Client: The target is a DUF4829 domain-containing protein from Bacillaceae, possibly a single domain of it: MSEEELKSYELFGKEYDTNYLKGFSPEKIILIYIHSAVIDDIEAIYSLTYIDGELPDFDTFKEKYYKNLNISNLEIALDFRYYDSIKIKQEDSNGILVELMVNYGRYTVSTLMGLKKENDIWKIELSDLFKK

The starting nanobody is: QVQLQESGGGLVQAGGSLRLSCAASGNISSNDSMGWYRQAPGKEREFVAGILWEIFFSYADSVKGRFTISRDNAKNTVYLQMNSLKPEDTAVYYCAVARSGWEMRRGVPDYWGQGTQVTVSS

Structure prediction before any mutation:
């Protein structure tokens, strides 16, 4: 990150205002999201989450996250915090689909991450993770 | 209790394709990992592919690019599409269920199917 981007990210971390992340690339948003999962920053995770039309309130999101998702989301974050490759698999006017990959030698792991753009701010789409 | 039923095995010529299916029943959720292992004669059972949700994949290096894992959550069914098959892919293929992708890849699934034979001839 540039010095300007690092400063904007630090301000985001104080207020959880995603307007400080305007113009950040999808890759940088993914890295911020992964870091937030590693340090258990649920406010950052929530602020970076997009759900098509049905984002729950913060207290409901937090309850579901720690009950059902925090171990699995942490597993993904730990695998992909040092990803070997990242590529855009699909891109359209509504968003992008990105693939992260890690090569552990005997096997590889990959994950798909969808992102949607709102007012020049990329957010992580988690619709399937909260459909239960 | 989780019960696993594999299907789709058989005999195929090298370069051919097969699609394996595994239907799961019992106490299984979308948060469980499903996957495939295989065991060739005289060898240890080895990891082939795993999936968590519909978006988190892992593949053994020997099958990457040739095999594709997918999952139908509504049917609690995992699939393994096997393309460009080679004689070294000959093995009994086992469906497995684990609590995490880590456990799936580390050889410690909680549940195993009975296996289905795949034979690839030269």
């Amino acid at each position: 990150m540039s010095e300007e981007e690092l400063k904007s990210y630090e301000l985001f971390g104080k207020e959880y205002d995603t307007n400080y992340l305007k113009g950040f690339s999808p890759e940088k948003i993914i890295l911020i999201y992964i870091h937030s999962a590693v340090i258990d920053d649920i406010e950052a995770i929530y602020s970076l989450t997009y759900i098509d039309g049905e984002l729950p309130d913060f207290d409901t999101f937090k309850e579901k996250y720690y009950k059902n998702l925090n171990i699995s989301n942490l597993e993904i974050a730990l695998d992909f915090r040092y990803y070997d490759s990242i590529k855009i698999k699909q891109e359209d006017s509504n968003g992008i689909l990105v693939e992260l990959m890690v090569n552990y030698g005997r096997y590889t792991v990959s994950t798909l991450m969808g992102l949607k753009k709102e007012n020049d701010i990329w957010k992580i789409e988690l619709s399937d993770l909260f459909k239960k | 209790q989780v019960q696993l039923q594999e299907s789709g095995g058989g005999l195929v010529q090298a370069g051919g394709s097969l699609r394996l299916s595994c239907a799961a029943s019992g106490n299984i959720s979308s948060n469980d990992s499903m996957g495939w292992y295989r065991q060739a004669p005289g060898k240890e059972r080895e990891f082939v592919a795993g999936i968590l949700w519909e978006i988190f994949f892992s593949y053994a290096d020997s099958v990457k690019g040739r095999f594709t894992i997918s999952r139908d959550n509504a049917k609690n069914t995992v699939y393994l599409q096997m393309n460009s098959l080679k004689p070294e892919d000959t093995a009994v293929y086992y469906c497995a269920v684990a609590r995490s992708g880590w456990e799936m890849r580390r050889g410690v699934p909680d549940y195993w199917g009975q296996g289905t034979q795949v034979t690839v001839s030269s």

Where does it sit?

Consultant: Against a target helix carrying Glu75, Ile76 and Asp79, and a neighboring strand running from Tyr107 to Leu112. Numbering is sequential along each chain. The structures are predictions, and every change in binding is a model's assessment of them, not a measurement.

Client: The first step pairs S30N in CDR1 with R105F in CDR3. What do the old residues touch?

Consultant: Binder Ser30 has no steady partner, while Arg105 forms salt bridges with target Glu75 and Asp79 and lies against Tyr107 and Val109. The pair is expected to reduce affinity sharply. No reliable pose emerges, so there are no new contacts to interpret, and neither swap can be blamed alone.

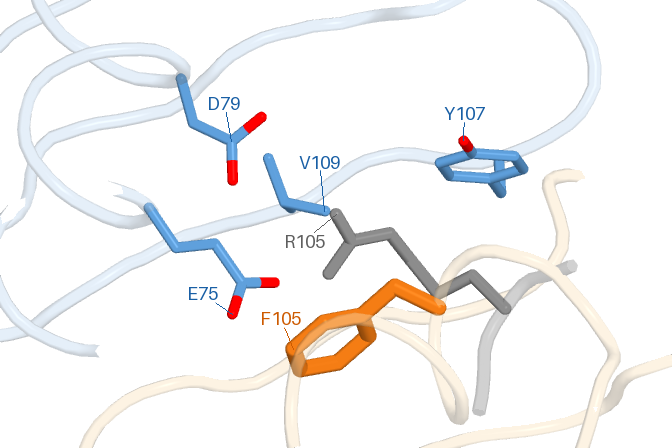
R105F laid onto the earlier pose, with the old side chain gray, the new one orange, and target Glu75, Asp79, Tyr107 and Val109 blue. These views use one predicted model apiece and draw its polar contacts as dashes; the description keeps to bonds found in a majority of the models.

Client: What about R105L alone, replacing that same salt-bridging arginine?

Consultant: A large reduction in affinity is expected, again without a dependable pose. A purely hydrophobic side chain probably sits poorly beside the target's acids.

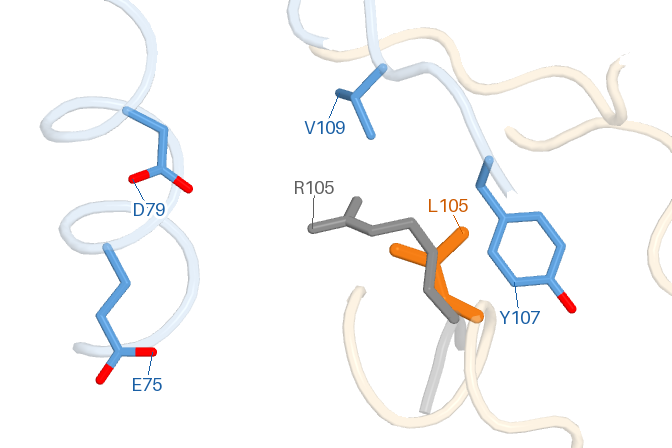
R105L with target Glu75, Asp79, Tyr107 and Val109.

Client: And R105H?

Consultant: Predicted affinity is essentially unchanged. Histidine keeps contact with target Tyr107 and Val109 but loses the salt bridges, so those appear dispensable if the replacement is polar and still packs. The starting sequence remains the working design.

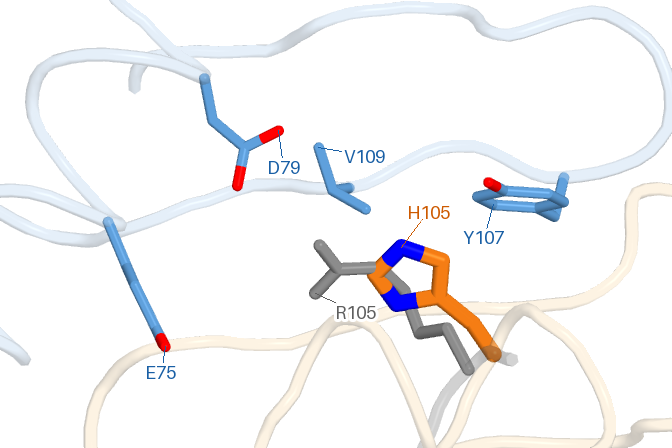
R105H with target Glu75, Asp79, Tyr107 and Val109.

Client: In CDR2, Trp53 rests on target Ser72 and Ile76. What does W53V do?

Consultant: It is expected to enhance affinity, and joins the working design. Valine only grazes Ser72, but binder Asn31 gains a hydrogen bond to that serine, and binder Phe56 reaches target Asp79. The smaller residue may let its neighbors settle closer.

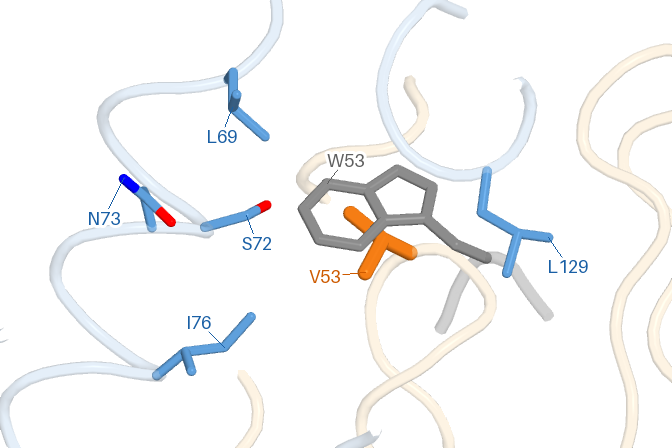
W53V with target Leu69, Ser72, Ile76 and Leu129.

Client: How about F56Y with G101L?

Consultant: CDR2's Phe56 nestles among target Glu75, Ile76, Asp79, Phe80 and Val109, and CDR3's Gly101 hydrogen-bonds to Glu75 through its backbone. Together the swaps are expected to enhance affinity greatly, and both are kept. Tyr56 retains the packing and adds hydrogen bonds to Glu75 and Asp79, while Leu101 preserves the backbone bond. Binder Val53 also meets target Leu129, and binder Ser58 bonds to target Thr108's backbone. A hydroxyl suited to the acids is a plausible cause, though neither swap is isolated.

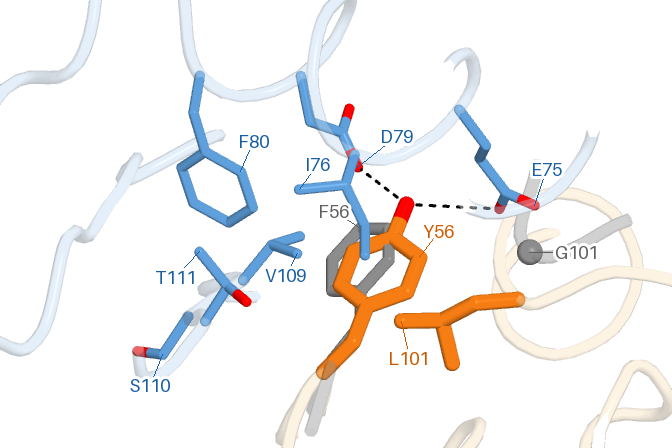
F56Y and G101L with target Glu75, Ile76, Asp79, Phe80 and Val109.

Client: Next come Y59N and R105V. CDR2's Tyr59 pairs backbones with target Thr108, and binder Arg105 now contacts target Asp79, Tyr107 and Val109.

Consultant: This step is expected to reduce affinity. Asn59 keeps the pairing, but Val105 touches only Tyr107, and binder Tyr56 loses its bond to target Glu75. Binder Arg106 takes over the Asp79 salt bridge, apparently without making up the loss. Both swaps are dropped.

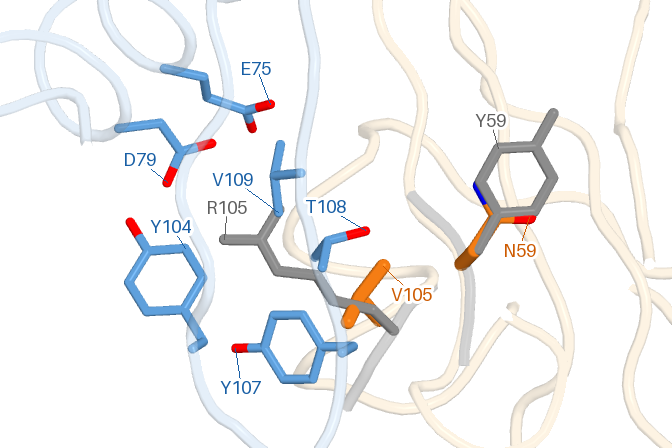
Y59N and R105V with target Asp79, Tyr107, Thr108 and Val109.

Client: CDR2's Phe57 pairs backbones with target Ser110 and covers it and Leu112. What follows from F57W?

Consultant: No real change in affinity is expected, so phenylalanine stays. Tryptophan keeps those contacts and extends to target Glu99 and Thr111, while binder Val53 loses target Leu129. The smaller ring may already cover the useful surface.

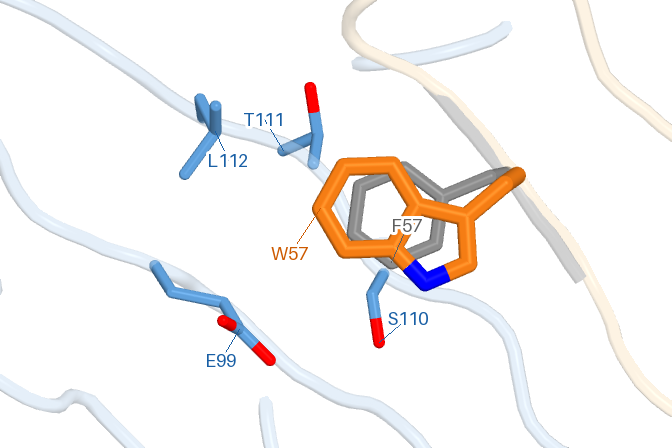
F57W with target Glu99, Ser110, Thr111 and Leu112.

Client: And I55A? CDR2's Ile55 hydrogen-bonds through its backbone to target Thr111 and Leu112, and leans on the latter.

Consultant: Modelled affinity holds about level. Alanine preserves all of that, suggesting the backbone matters more here than side-chain bulk. The working design keeps isoleucine.

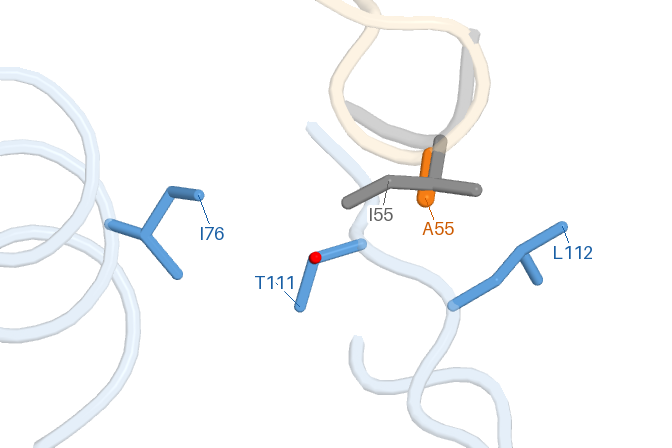
I55A with target Ile76, Thr111 and Leu112.

Client: CDR1's Asn31 now hydrogen-bonds to the backbone of target Asn68. What about N31V?

Consultant: Affinity is expected to stay much the same. Valine gives up the bond and merely brushes target Asn68 and Ser72, so that bond probably contributes little. The swap is not carried forward.

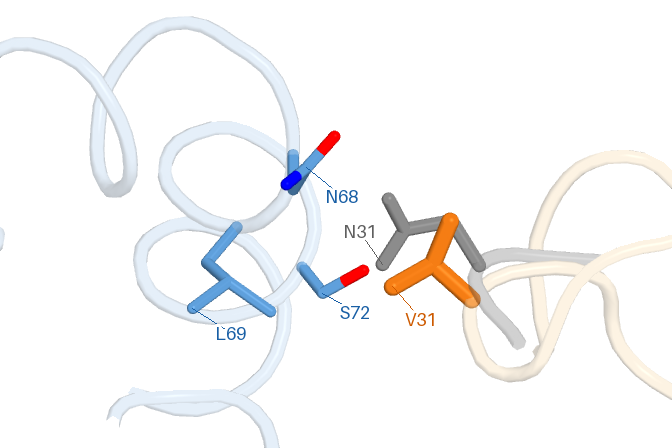
N31V with target Asn68, Leu69 and Ser72.

Client: Binder Val53 touches target Leu129. What happens with V53W?

Consultant: Restoring tryptophan is expected to enhance affinity, and it enters the working design. The ring spans target Leu69, Ser72, Ile76 and Leu129, a largely hydrophobic patch. Valine was favored earlier, but Tyr56 and Leu101 have since joined the binder and may position the loop so that the large ring fits better.

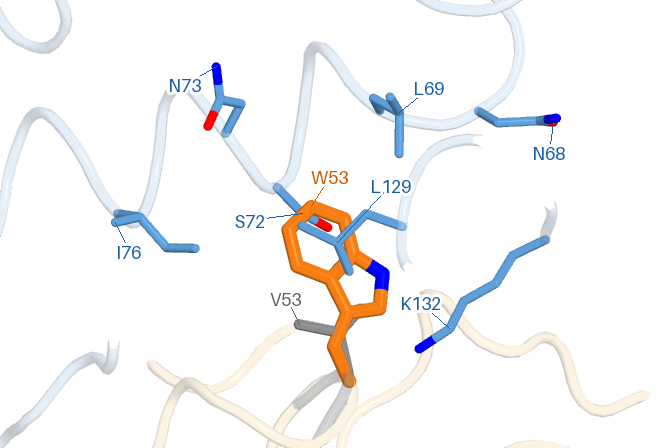
V53W with target Leu69, Ser72, Ile76 and Leu129.

Client: Then L52A with S100A? CDR2's Leu52 skims target Ser72 and Glu75, and CDR3's Ser100 just reaches Glu75.

Consultant: They are expected to reduce affinity substantially. Ala52 has no steady contact, and Ala100 remains marginal. Binder Trp53 gains a bond to target Ser72 but leaves Ile76, and binder Tyr56 loses packing against target Asp79. The old residues may brace these rings, though their roles cannot be separated.

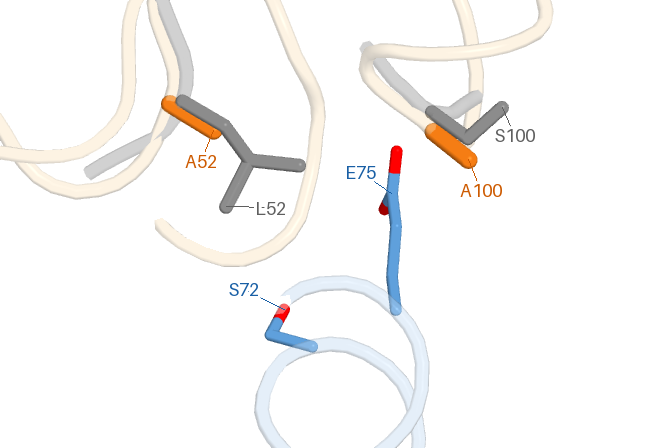
L52A and S100A with target Ser72 and Glu75.

Client: What of W53D with F57K, replacing the binder's rings on the hydrophobic patch and over target Ser110 and Leu112?

Consultant: A steep reduction in affinity is expected, and no trustworthy pose is found. Placing charges against nonpolar surfaces is a likely cause.

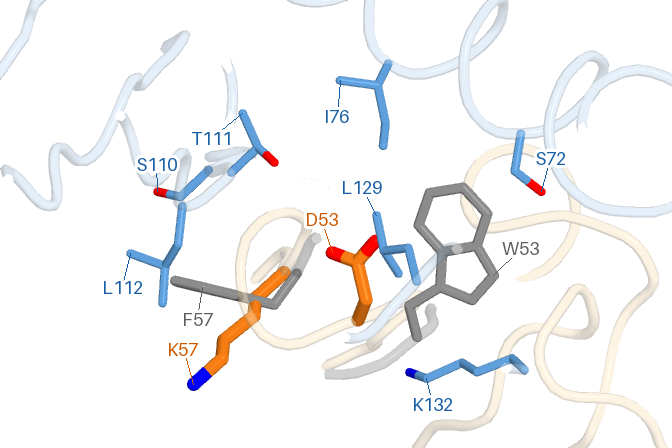
W53D and F57K laid onto the earlier pose, with target Ile76, Ser110, Leu112 and Leu129.

Client: Suppose only the ring over target Ser110 and Leu112 changes, through F57H.

Consultant: That is expected to reduce affinity. Histidine keeps the backbone bond and packing at Ser110 but loses Leu112, which probably prefers a larger, more hydrophobic ring.

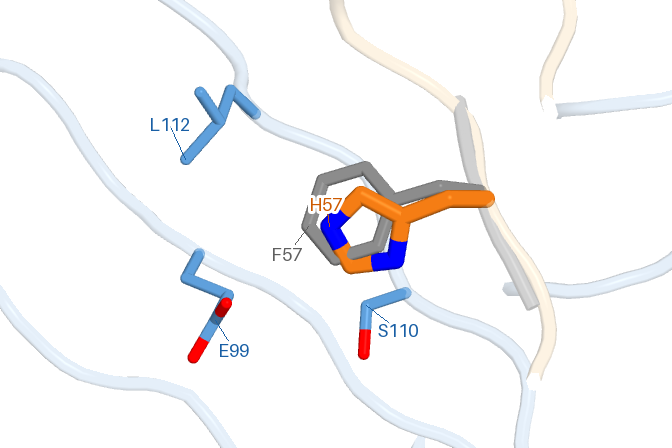
F57H with target Glu99, Ser110 and Leu112.

Client: And F57K alone, at the same spot?

Consultant: Reduced affinity is expected here too. Lysine retains only the backbone bond, and binder Ile55 loses its bond to target Thr111. The setback is smaller than with W53D included, suggesting that the aspartate adds harm of its own.

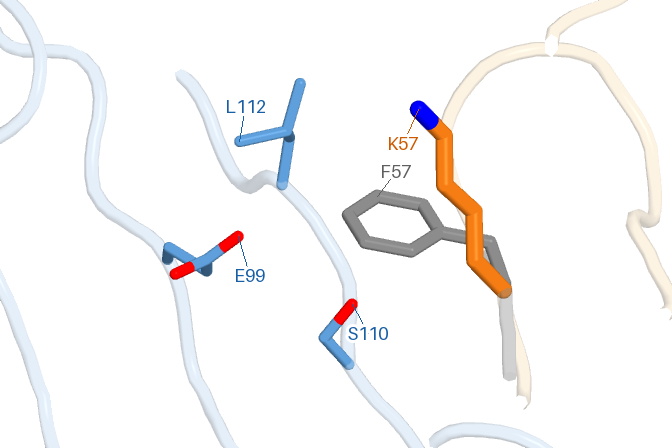
F57K with target Glu99, Ser110 and Leu112.

Client: How do L52R and R106F fare? Binder Leu52 lightly contacts target Ser72 and Glu75, and CDR3's Arg106 grazes target Tyr107.

Consultant: The combination is expected to reduce affinity markedly. Arg52 gains a salt bridge to Glu75 and Phe106 settles against Tyr107, yet binder Asn31 and Trp102 lose hydrogen bonds to target Asn68 and Glu75, and binder Trp53 leaves target Leu69. The new contacts seem to come at the expense of the surrounding fit.

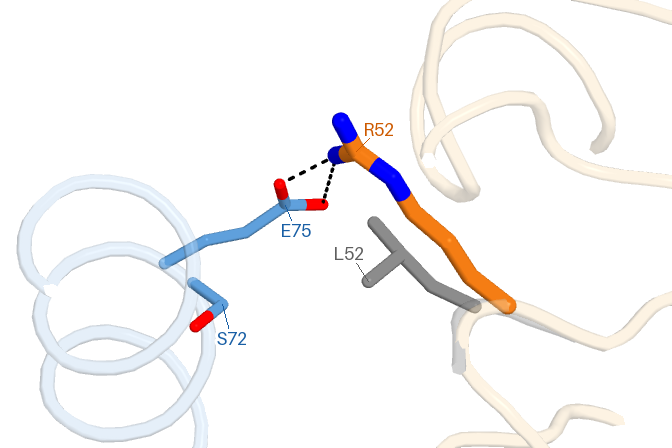
L52R with target Ser72 and Glu75.

Client: CDR2's Ser58 bonds to the backbone of target Thr108 and touches Val109. What does S58F bring?

Consultant: It is expected to reduce affinity severely. Phenylalanine still meets Val109 but lacks the hydrogen bond, and binder Tyr56 and Asn31 lose their bonds to target Glu75 and Asn68. Bulk here may displace the neighbors.

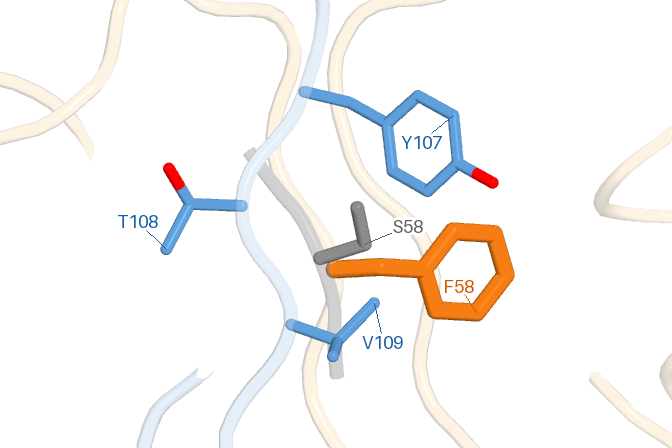
S58F with target Tyr107, Thr108 and Val109.

Client: And S58I, replacing that same serine?

Consultant: Again, the expected reduction in affinity is large. Isoleucine contacts target Tyr107 and Val109, but the same hydrogen bonds disappear. Both results suggest a need for serine's small size, its hydroxyl, or both.

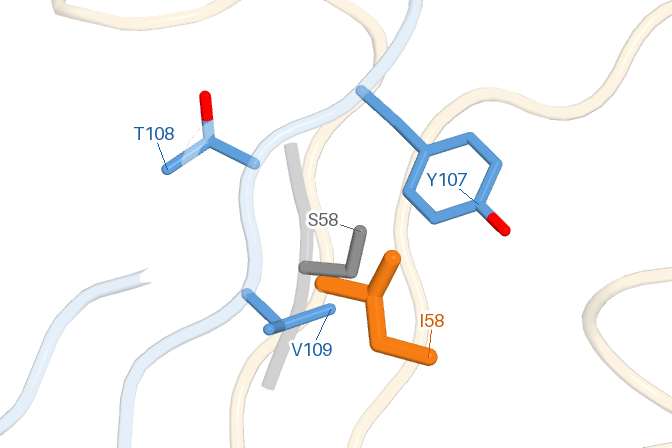
S58I with target Tyr107, Thr108 and Val109.

Client: Which design comes out best?

Consultant: The working design reached with V53W, which differs from the start only by F56Y and G101L. Its interface is confidently predicted, and its expected affinity is greatly enhanced over the start: QVQLQESGGGLVQAGGSLRLSCAASGNISSNDSMGWYRQAPGKEREFVAGILWEIYFSYADSVKGRFTISRDNAKNTVYLQMNSLKPEDTAVYYCAVARSLWEMRRGVPDYWGQGTQVTVSS

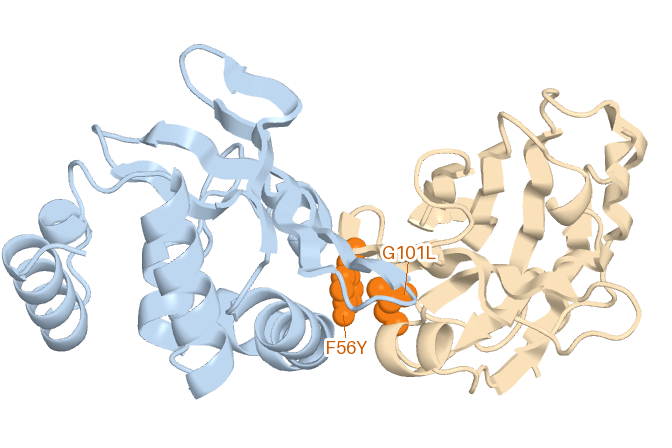
The final complex, with the target pale blue, the binder pale orange and the side chains changed by F56Y and G101L as orange spheres.

Client: So what does this target want from a binder?

Consultant: The predictions favor a CDR2 that pairs its backbone with the target strand through positions 55, 57 and 59, with a hydrophobic ring at 57 and a small hydrogen-bonding serine at 58. Facing the helix, they favor binder Tyr56 together with Leu101, joining Trp102 in hydrogen bonding to the target's Glu75 and Asp79 patch. In that setting, binder Trp53 suits the hydrophobic surface nearby, while position 105 appears to prefer something polar that also packs, such as arginine or histidine.

Binder positions 31 and 55 look more tolerant. The predictions disfavor charges at 53 and 57, purely hydrophobic residues at 105, and bulk at 58. Binder Leu52 is probably best left alone, though it changes only alongside other swaps.